Fitting an antibody to the loops of a dUTPase

An antibody meeting a loop-rich protein surface faces a chemical trade. Exposed backbone and charged side chains are comfortable in water, so covering them costs energy that new polar bonds and close packing must repay. That is the problem at this site on Corynebacterium dUTP diphosphatase. All structures and outcomes here are computed rather than measured, and each change in binding reflects how a structure prediction model rates that variant's interface.

The target sequence is: MQANLPTNYAHARRQGDAGLDLRAAGDTPHHIPAGAIRIIPTEITGEMLNLDPQHVALVCPRSGLAARGITVANSPGIIDAGYTGIIQVIIKNQGYSSFRVTPGDRIAQLLIMPHLGAQYFGDGTGERGTQSLGSSGLE

The starting antibody Fv is: VH: EVKLQESGGGLVQPGGSLKLSCATSGFTFSESYMYWVRQTPEKRLEWVAYILLDGGITYYPDTVKGRFTISRDNAKNTLYLQMSRLKSEDTAMYYCARRPLGGYMDYWGQGTTVTVSS VL: DIVLTQSPSSLSASLGDTITITCHASQNIDDYLSWYQQKPGNIPKLLIYKASNLQTGVPSRFSGSGSGTGFTLTISSLQPEDIATYYCQQSETLPLTFGGGTKLEIK

Numbering runs sequentially along each chain. Antibody residues carry HC or LC, for heavy or light chain, and all others are the target's. Each mutant is built on and compared with the best design so far, the incumbent.

The first mutant combines HC L53F with LC L94D. HC Leu53, in CDR-H2, only grazes Glu43, Met48 and Ile86, while LC Leu94, in CDR-L3, rests on Thr28. Computed binding goes down sharply, and no reliable complex emerges. Extra bulk or a new negative charge near Asp27 could be responsible.

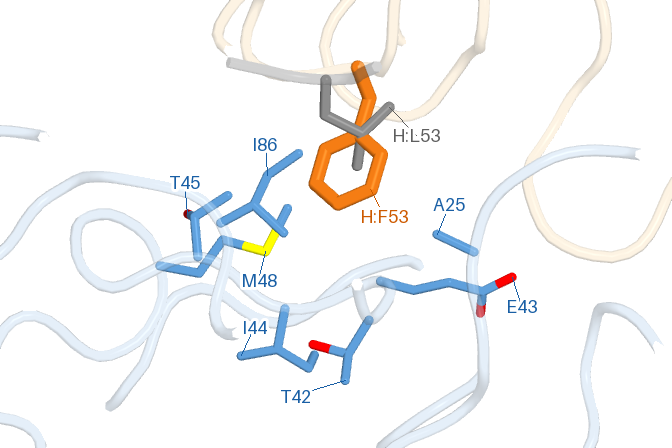
HC L53F near Glu43, Met48 and Ile86, with the old side chain gray, the new one orange and target residues blue. In every panel, a dashed line is a polar contact in that particular model; only those that persist from model to model count as bonds in the text.

Next comes HC L52E with LC S91P. HC Leu52 packs against Pro41 and Ile86, and LC Ser91 lightly brushes Asp27, Thr28 and Pro29. Computed binding goes far down, leaving the placement uncertain. A carboxylate is probably a poor match for that nonpolar patch, and proline may distort CDR-L3.

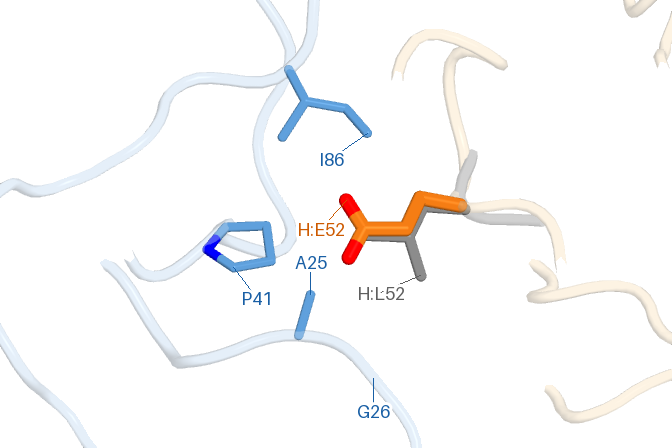
HC L52E, laid onto the incumbent's pose, beside Pro41 and Ile86.

LC Y32W/E92Y alters two neighbors of Pro29. LC Tyr32, in CDR-L1, also hydrogen-bonds to Thr102, while LC Glu92 hydrogen-bonds to His31 and forms a salt bridge with Arg100. Computed binding holds about level, so the incumbent stays. The tryptophan covers Pro29, Thr102 and Pro103, and the new tyrosine lies against Pro29 and His31. Broader packing may offset the lost polar bonds.

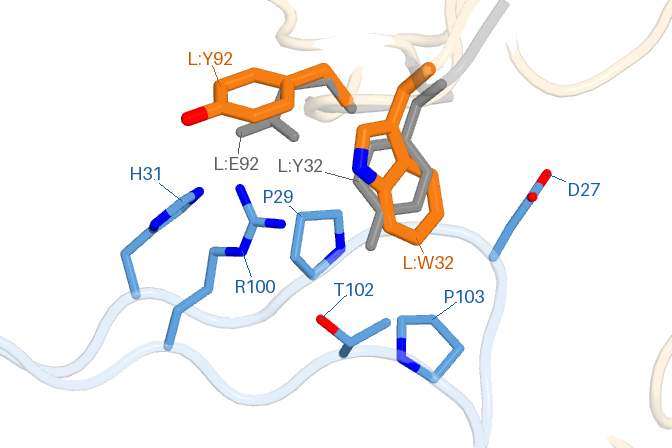
LC Y32W/E92Y among Pro29, His31, Arg100, Thr102 and Pro103.

In HC Y35M/L52A, the residues replaced are a CDR-H1 tyrosine that packs on and hydrogen-bonds to Asp27, and the leucine over Pro41 and Ile86. Computed binding goes down steeply, with no trustworthy pose. Methionine lacks the hydroxyl and alanine has little reach, so two footholds plausibly weaken together.

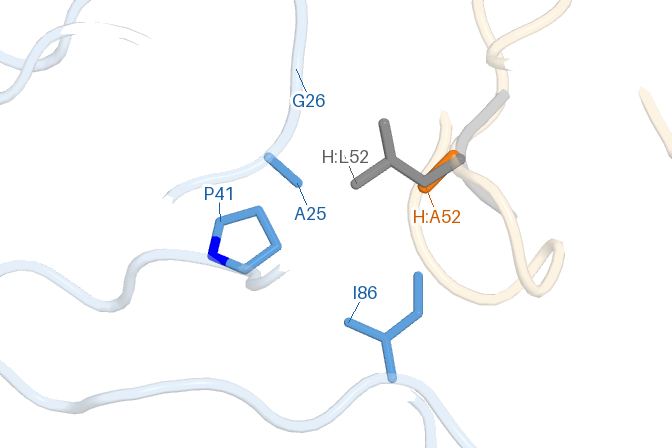
HC L52A, superimposed on the incumbent's pose, near Pro41 and Ile86.

HC R99H comes with LC E92T. HC Arg99, in CDR-H3, forms a salt bridge with Asp27 and a hydrogen bond to the Gly26 backbone, while LC Glu92 holds His31 and Arg100. The model cannot place this mutant with confidence, and computed binding goes down a long way. Both replacements are shorter and largely uncharged, which likely costs two ion pairs.

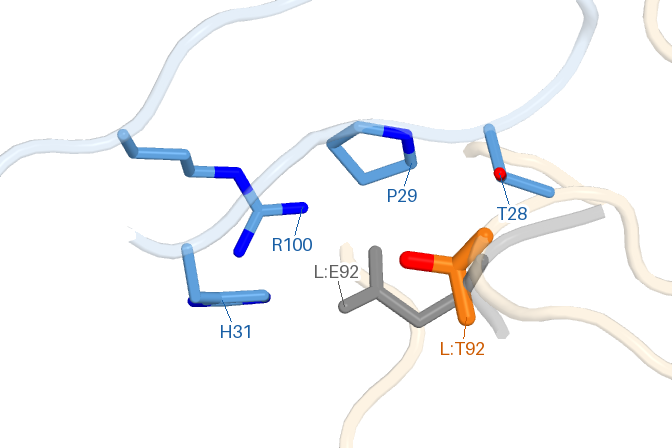
LC E92T, set onto the incumbent's pose, near His31 and Arg100.

LC D30S/L96K replaces a CDR-L1 aspartate paired with Arg100 and a CDR-L3 leucine that just reaches Asp27 and Thr28. Computed binding goes up, and both substitutions enter the incumbent. LC Lys96 makes a salt bridge with Asp27 and a hydrogen bond to Thr28, whereas LC Ser30 hardly meets Arg100. The LC Ser91 backbone now bonds to Thr28, which LC Leu94 releases, and LC Tyr32 reaches Pro103. Another positive charge at Asp27 seems worth more than the surrendered ion pair, though neither substitution is tested alone.

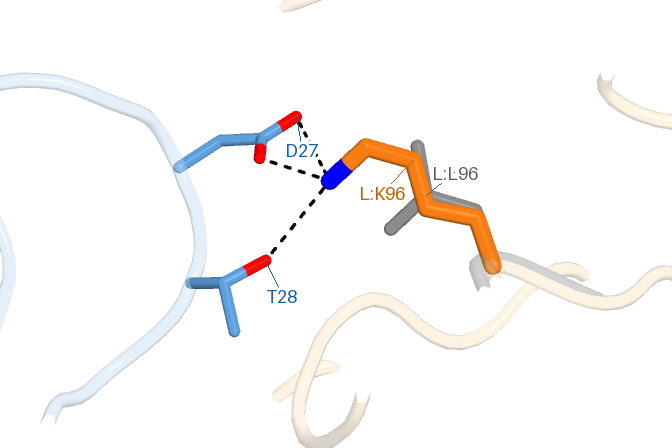
LC L96K beside Asp27 and Thr28.

HC L53F/L101P changes two leucines that now both touch Glu43, with HC Leu101 of CDR-H3 also packing on Pro6. Computed binding goes down. The phenylalanine spreads over Glu43, Thr45, Met48 and Ile86, but the proline keeps no stable contact. HC Glu31 also leaves Pro6 and HC Asp54 leaves Gly85, suggesting that the ring's gains do not cover these losses.

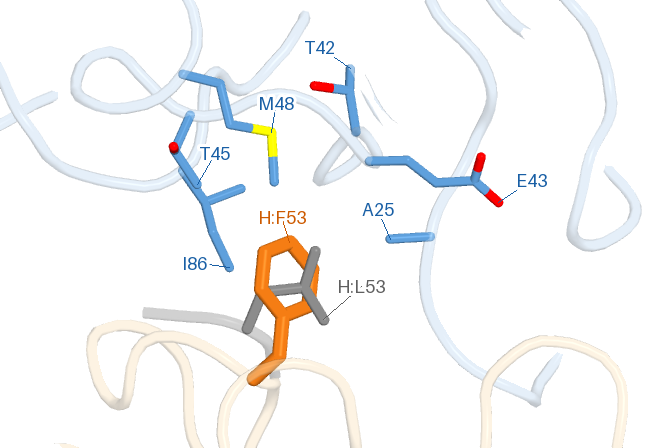
HC L53F with Glu43, Thr45, Met48 and Ile86.

With HC E31Y/L101P, both residues that pack on Pro6 change, one of them also touching Glu43. Computed binding goes down heavily. HC Tyr31 meets Pro6 and Met48 and bonds to the Asn4 backbone, while HC Pro101 keeps only Glu43. The contacts do not explain so large a drop, though proline may reshape CDR-H3.

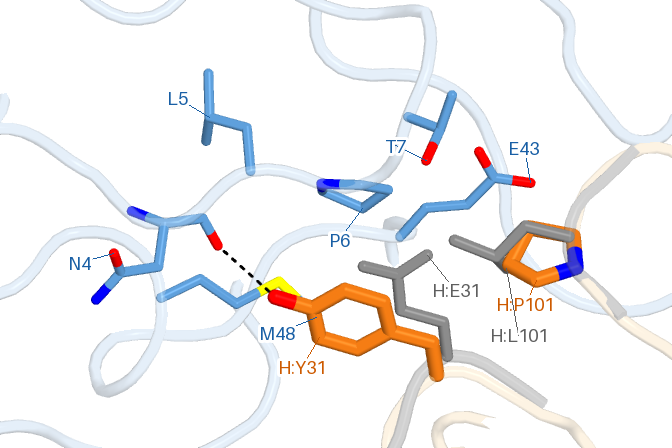
HC E31Y/L101P near Asn4, Pro6, Glu43 and Met48.

HC L52F/G102W enlarges the leucine on Pro41 and Ile86, along with a CDR-H3 glycine that has no lasting target contact. The result is a large step down in computed binding. The phenylalanine adds Ala25 and Gly26, and the tryptophan meets Tyr9, Arg23 and the Thr7 backbone, while HC Asp54 loses Gly85. More contact need not mean a better fit, and these rings may strain the loops.

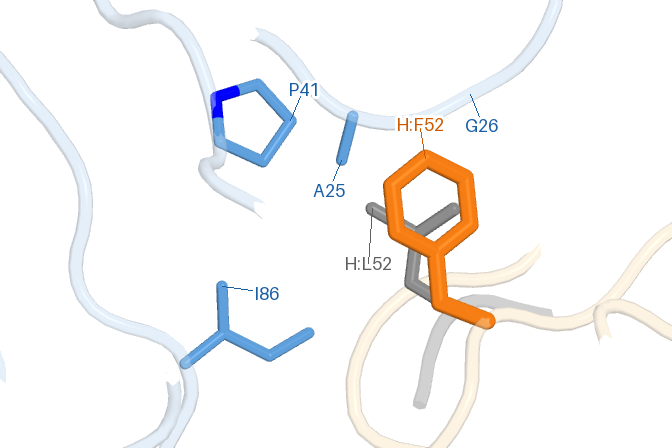
HC L52F among Ala25, Gly26, Pro41 and Ile86.

HC Y50F and LC Y32F each remove a hydroxyl. HC Tyr50, in CDR-H2, hydrogen-bonds to the side chain and backbone of Asp27, and LC Tyr32 lies on Pro29 and Pro103. Computed binding goes up strongly, and both are carried forward. HC Phe50 packs on Gly26 and Asp27, LC Phe32 adds Thr102, and LC Lys96 now packs on Asp27. Hydrogen bonds from HC Arg99 to Gly26 and LC Lys96 to Thr28 disappear. Plain rings may seat better, with Asp27 still well supplied with polar partners, but the credit belongs to the pair.

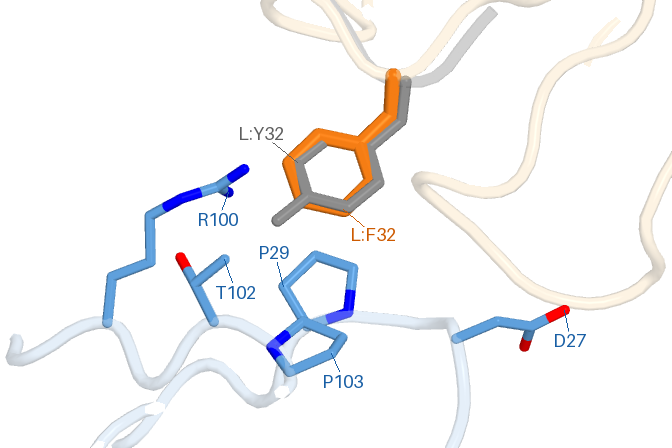
LC Y32F alongside Pro29, Thr102 and Pro103.

HC F50I with LC S91K replaces the ring on Gly26 and Asp27 and a serine now bonded to the Asp27 backbone and, through its own backbone, to Thr28. Down goes computed binding, by a wide margin. The isoleucine scarcely reaches Asp27. The lysine packs there and keeps the Thr28 bond, but forms no salt bridge. Lost ring packing and an unpaired charge are both plausible causes.

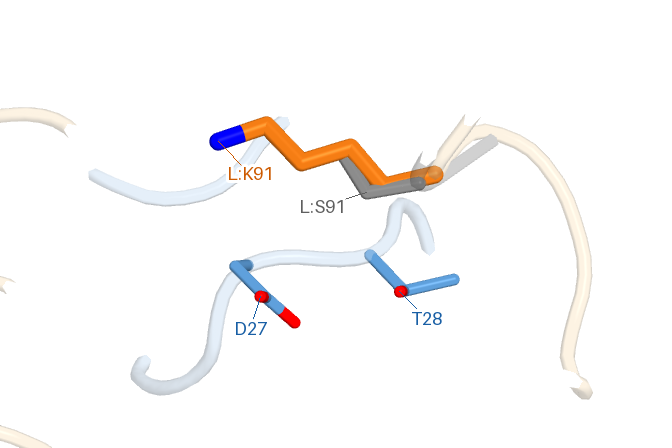
LC S91K next to Asp27 and Thr28.

In HC Y33H/L101N, the CDR-H1 tyrosine being replaced covers Ala25 and Gly26 and bonds to the Gly26 backbone, while the leucine sits on Pro6 and Glu43. Computed binding goes down drastically, and no dependable pose remains. These more polar replacements probably give up useful packing.

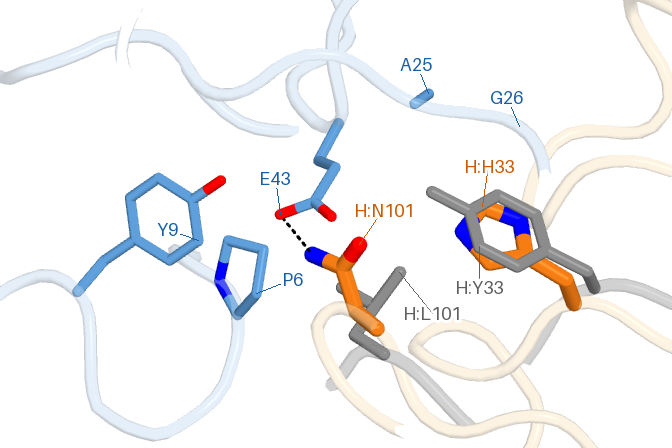
HC Y33H/L101N near Pro6, Ala25, Gly26 and Glu43.

HC F50Y/R99K changes two residues packed against Asp27, the ring also touching Gly26. Computed binding goes down. The tyrosine recovers both Asp27 hydrogen bonds and HC Lys99 bonds to the Gly26 backbone, yet LC Lys96 stops packing on Asp27. That contact appears when the hydroxyl goes and vanishes when it returns, hinting at competition for space.

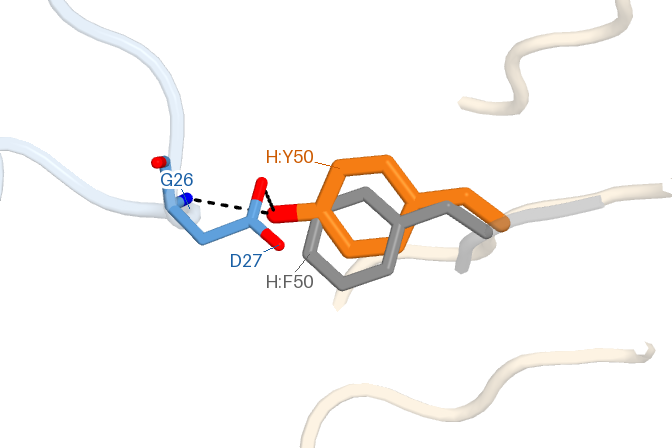
HC F50Y beside Gly26 and Asp27.

HC D54I is paired with LC K96Y. HC Asp54, in CDR-H2, packs on Gly85 and Ile86 and bonds to the Ile86 backbone, while LC Lys96 holds its salt bridge with Asp27. Computed binding goes far down, without a convincing complex. Isoleucine has no polar side-chain group and tyrosine no positive charge, so two anchors are likely lost.

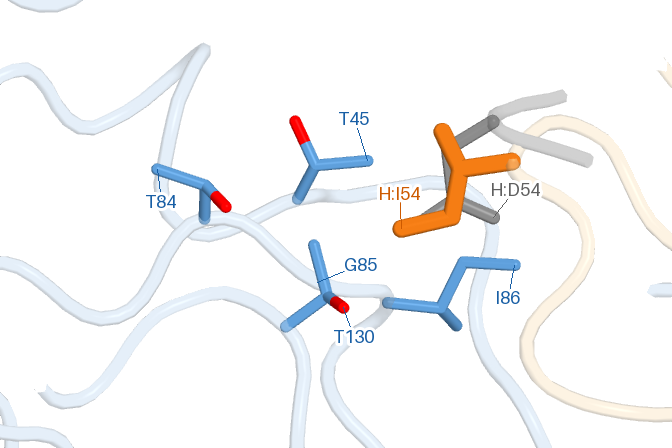
HC D54I near Thr84, Gly85 and Ile86.

HC F50M/L53F swaps the ring on Gly26 and Asp27 and the leucine skimming Glu43, Met48 and Ile86. Computed binding again goes down sharply. Methionine keeps both neighbors and HC Phe53 packs on Glu43, Thr45 and Met48, but LC Ser91 loses its Thr28 bond and LC Lys96 its Asp27 packing. A rigid ring at HC 50 may help organize this cluster, although HC L53F could also be responsible.

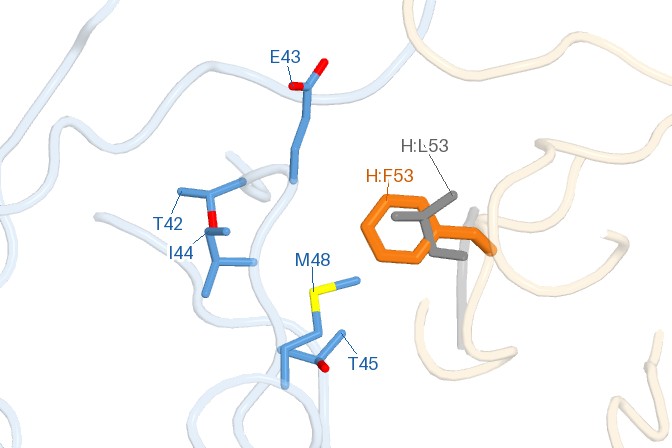
HC L53F against Glu43, Thr45 and Met48.

HC Y59L with LC E92Q alters a CDR-H2 tyrosine at the fringe of Pro41 and the glutamate holding His31 and Arg100. Computed binding goes down substantially. The leucine only brushes Asp27, and the glutamine only skims Thr28, Pro29 and Arg100. Packing is also lost at Ile86, Asp27 and Pro103. Giving up the charge without adding packing, as tyrosine did at LC 92, may be the problem.

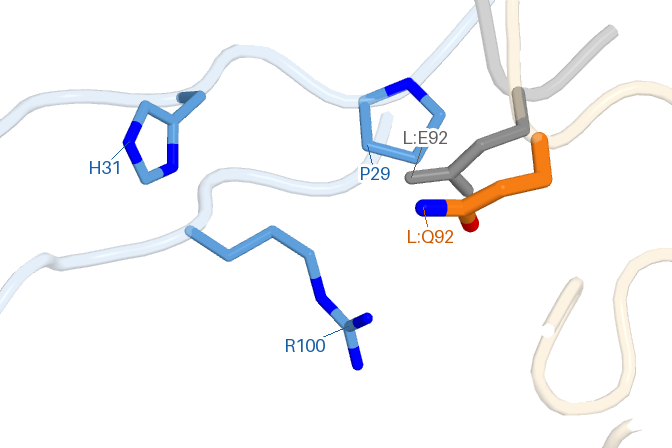
LC E92Q near Pro29, His31 and Arg100.

The best design overall carries HC Y50F and LC D30S/Y32F/L96K, with a confidently modelled interface and computed binding far above the start.

Its sequence is: VH: EVKLQESGGGLVQPGGSLKLSCATSGFTFSESYMYWVRQTPEKRLEWVAFILLDGGITYYPDTVKGRFTISRDNAKNTLYLQMSRLKSEDTAMYYCARRPLGGYMDYWGQGTTVTVSS VL: DIVLTQSPSSLSASLGDTITITCHASQNISDFLSWYQQKPGNIPKLLIYKASNLQTGVPSRFSGSGSGTGFTLTISSLQPEDIATYYCQQSETLPKTFGGGTKLEIK

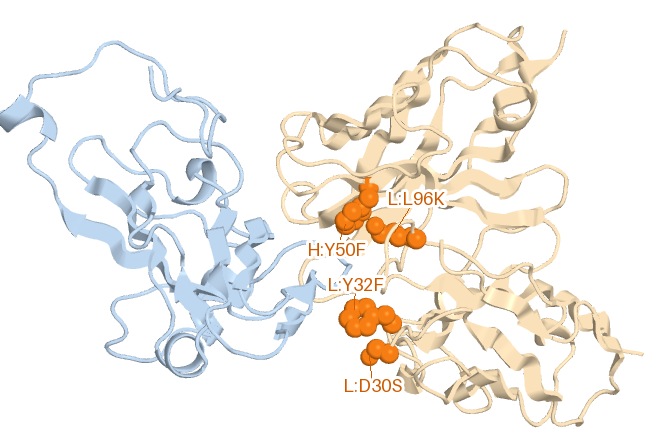
The final complex, with the target pale blue, the antibody pale orange and the changed side chains as orange spheres.

The predictions favor a binder centered on the loop from Ala25 to Pro29. Asp27 is best met by a positive charge at LC 96, a hydroxyl from HC Tyr35, and packing from HC Arg99 and a plain aromatic ring at HC 50. HC Tyr33 and LC Ser91 bond to the loop's backbone, while an aromatic at LC 32 covers Pro29, Thr102 and Pro103. Farther out, the model prefers medium-sized aliphatic side chains, with HC Leu52 and HC Ile57 on Pro41 and Ile86 and HC Leu101 on Pro6 and Glu43. It also favors keeping HC Asp54 at the Ile86 backbone and LC Glu92 at His31 and Arg100, though tyrosine there is tolerated alongside LC Trp32.

Since every mutant changes two positions, the cautions are provisional. The predictions argue against replacing HC Leu52, putting phenylalanine at HC 53, using nonaromatic residues at HC 50, placing proline or asparagine at HC 101, and removing polar anchors without supplying packing in return.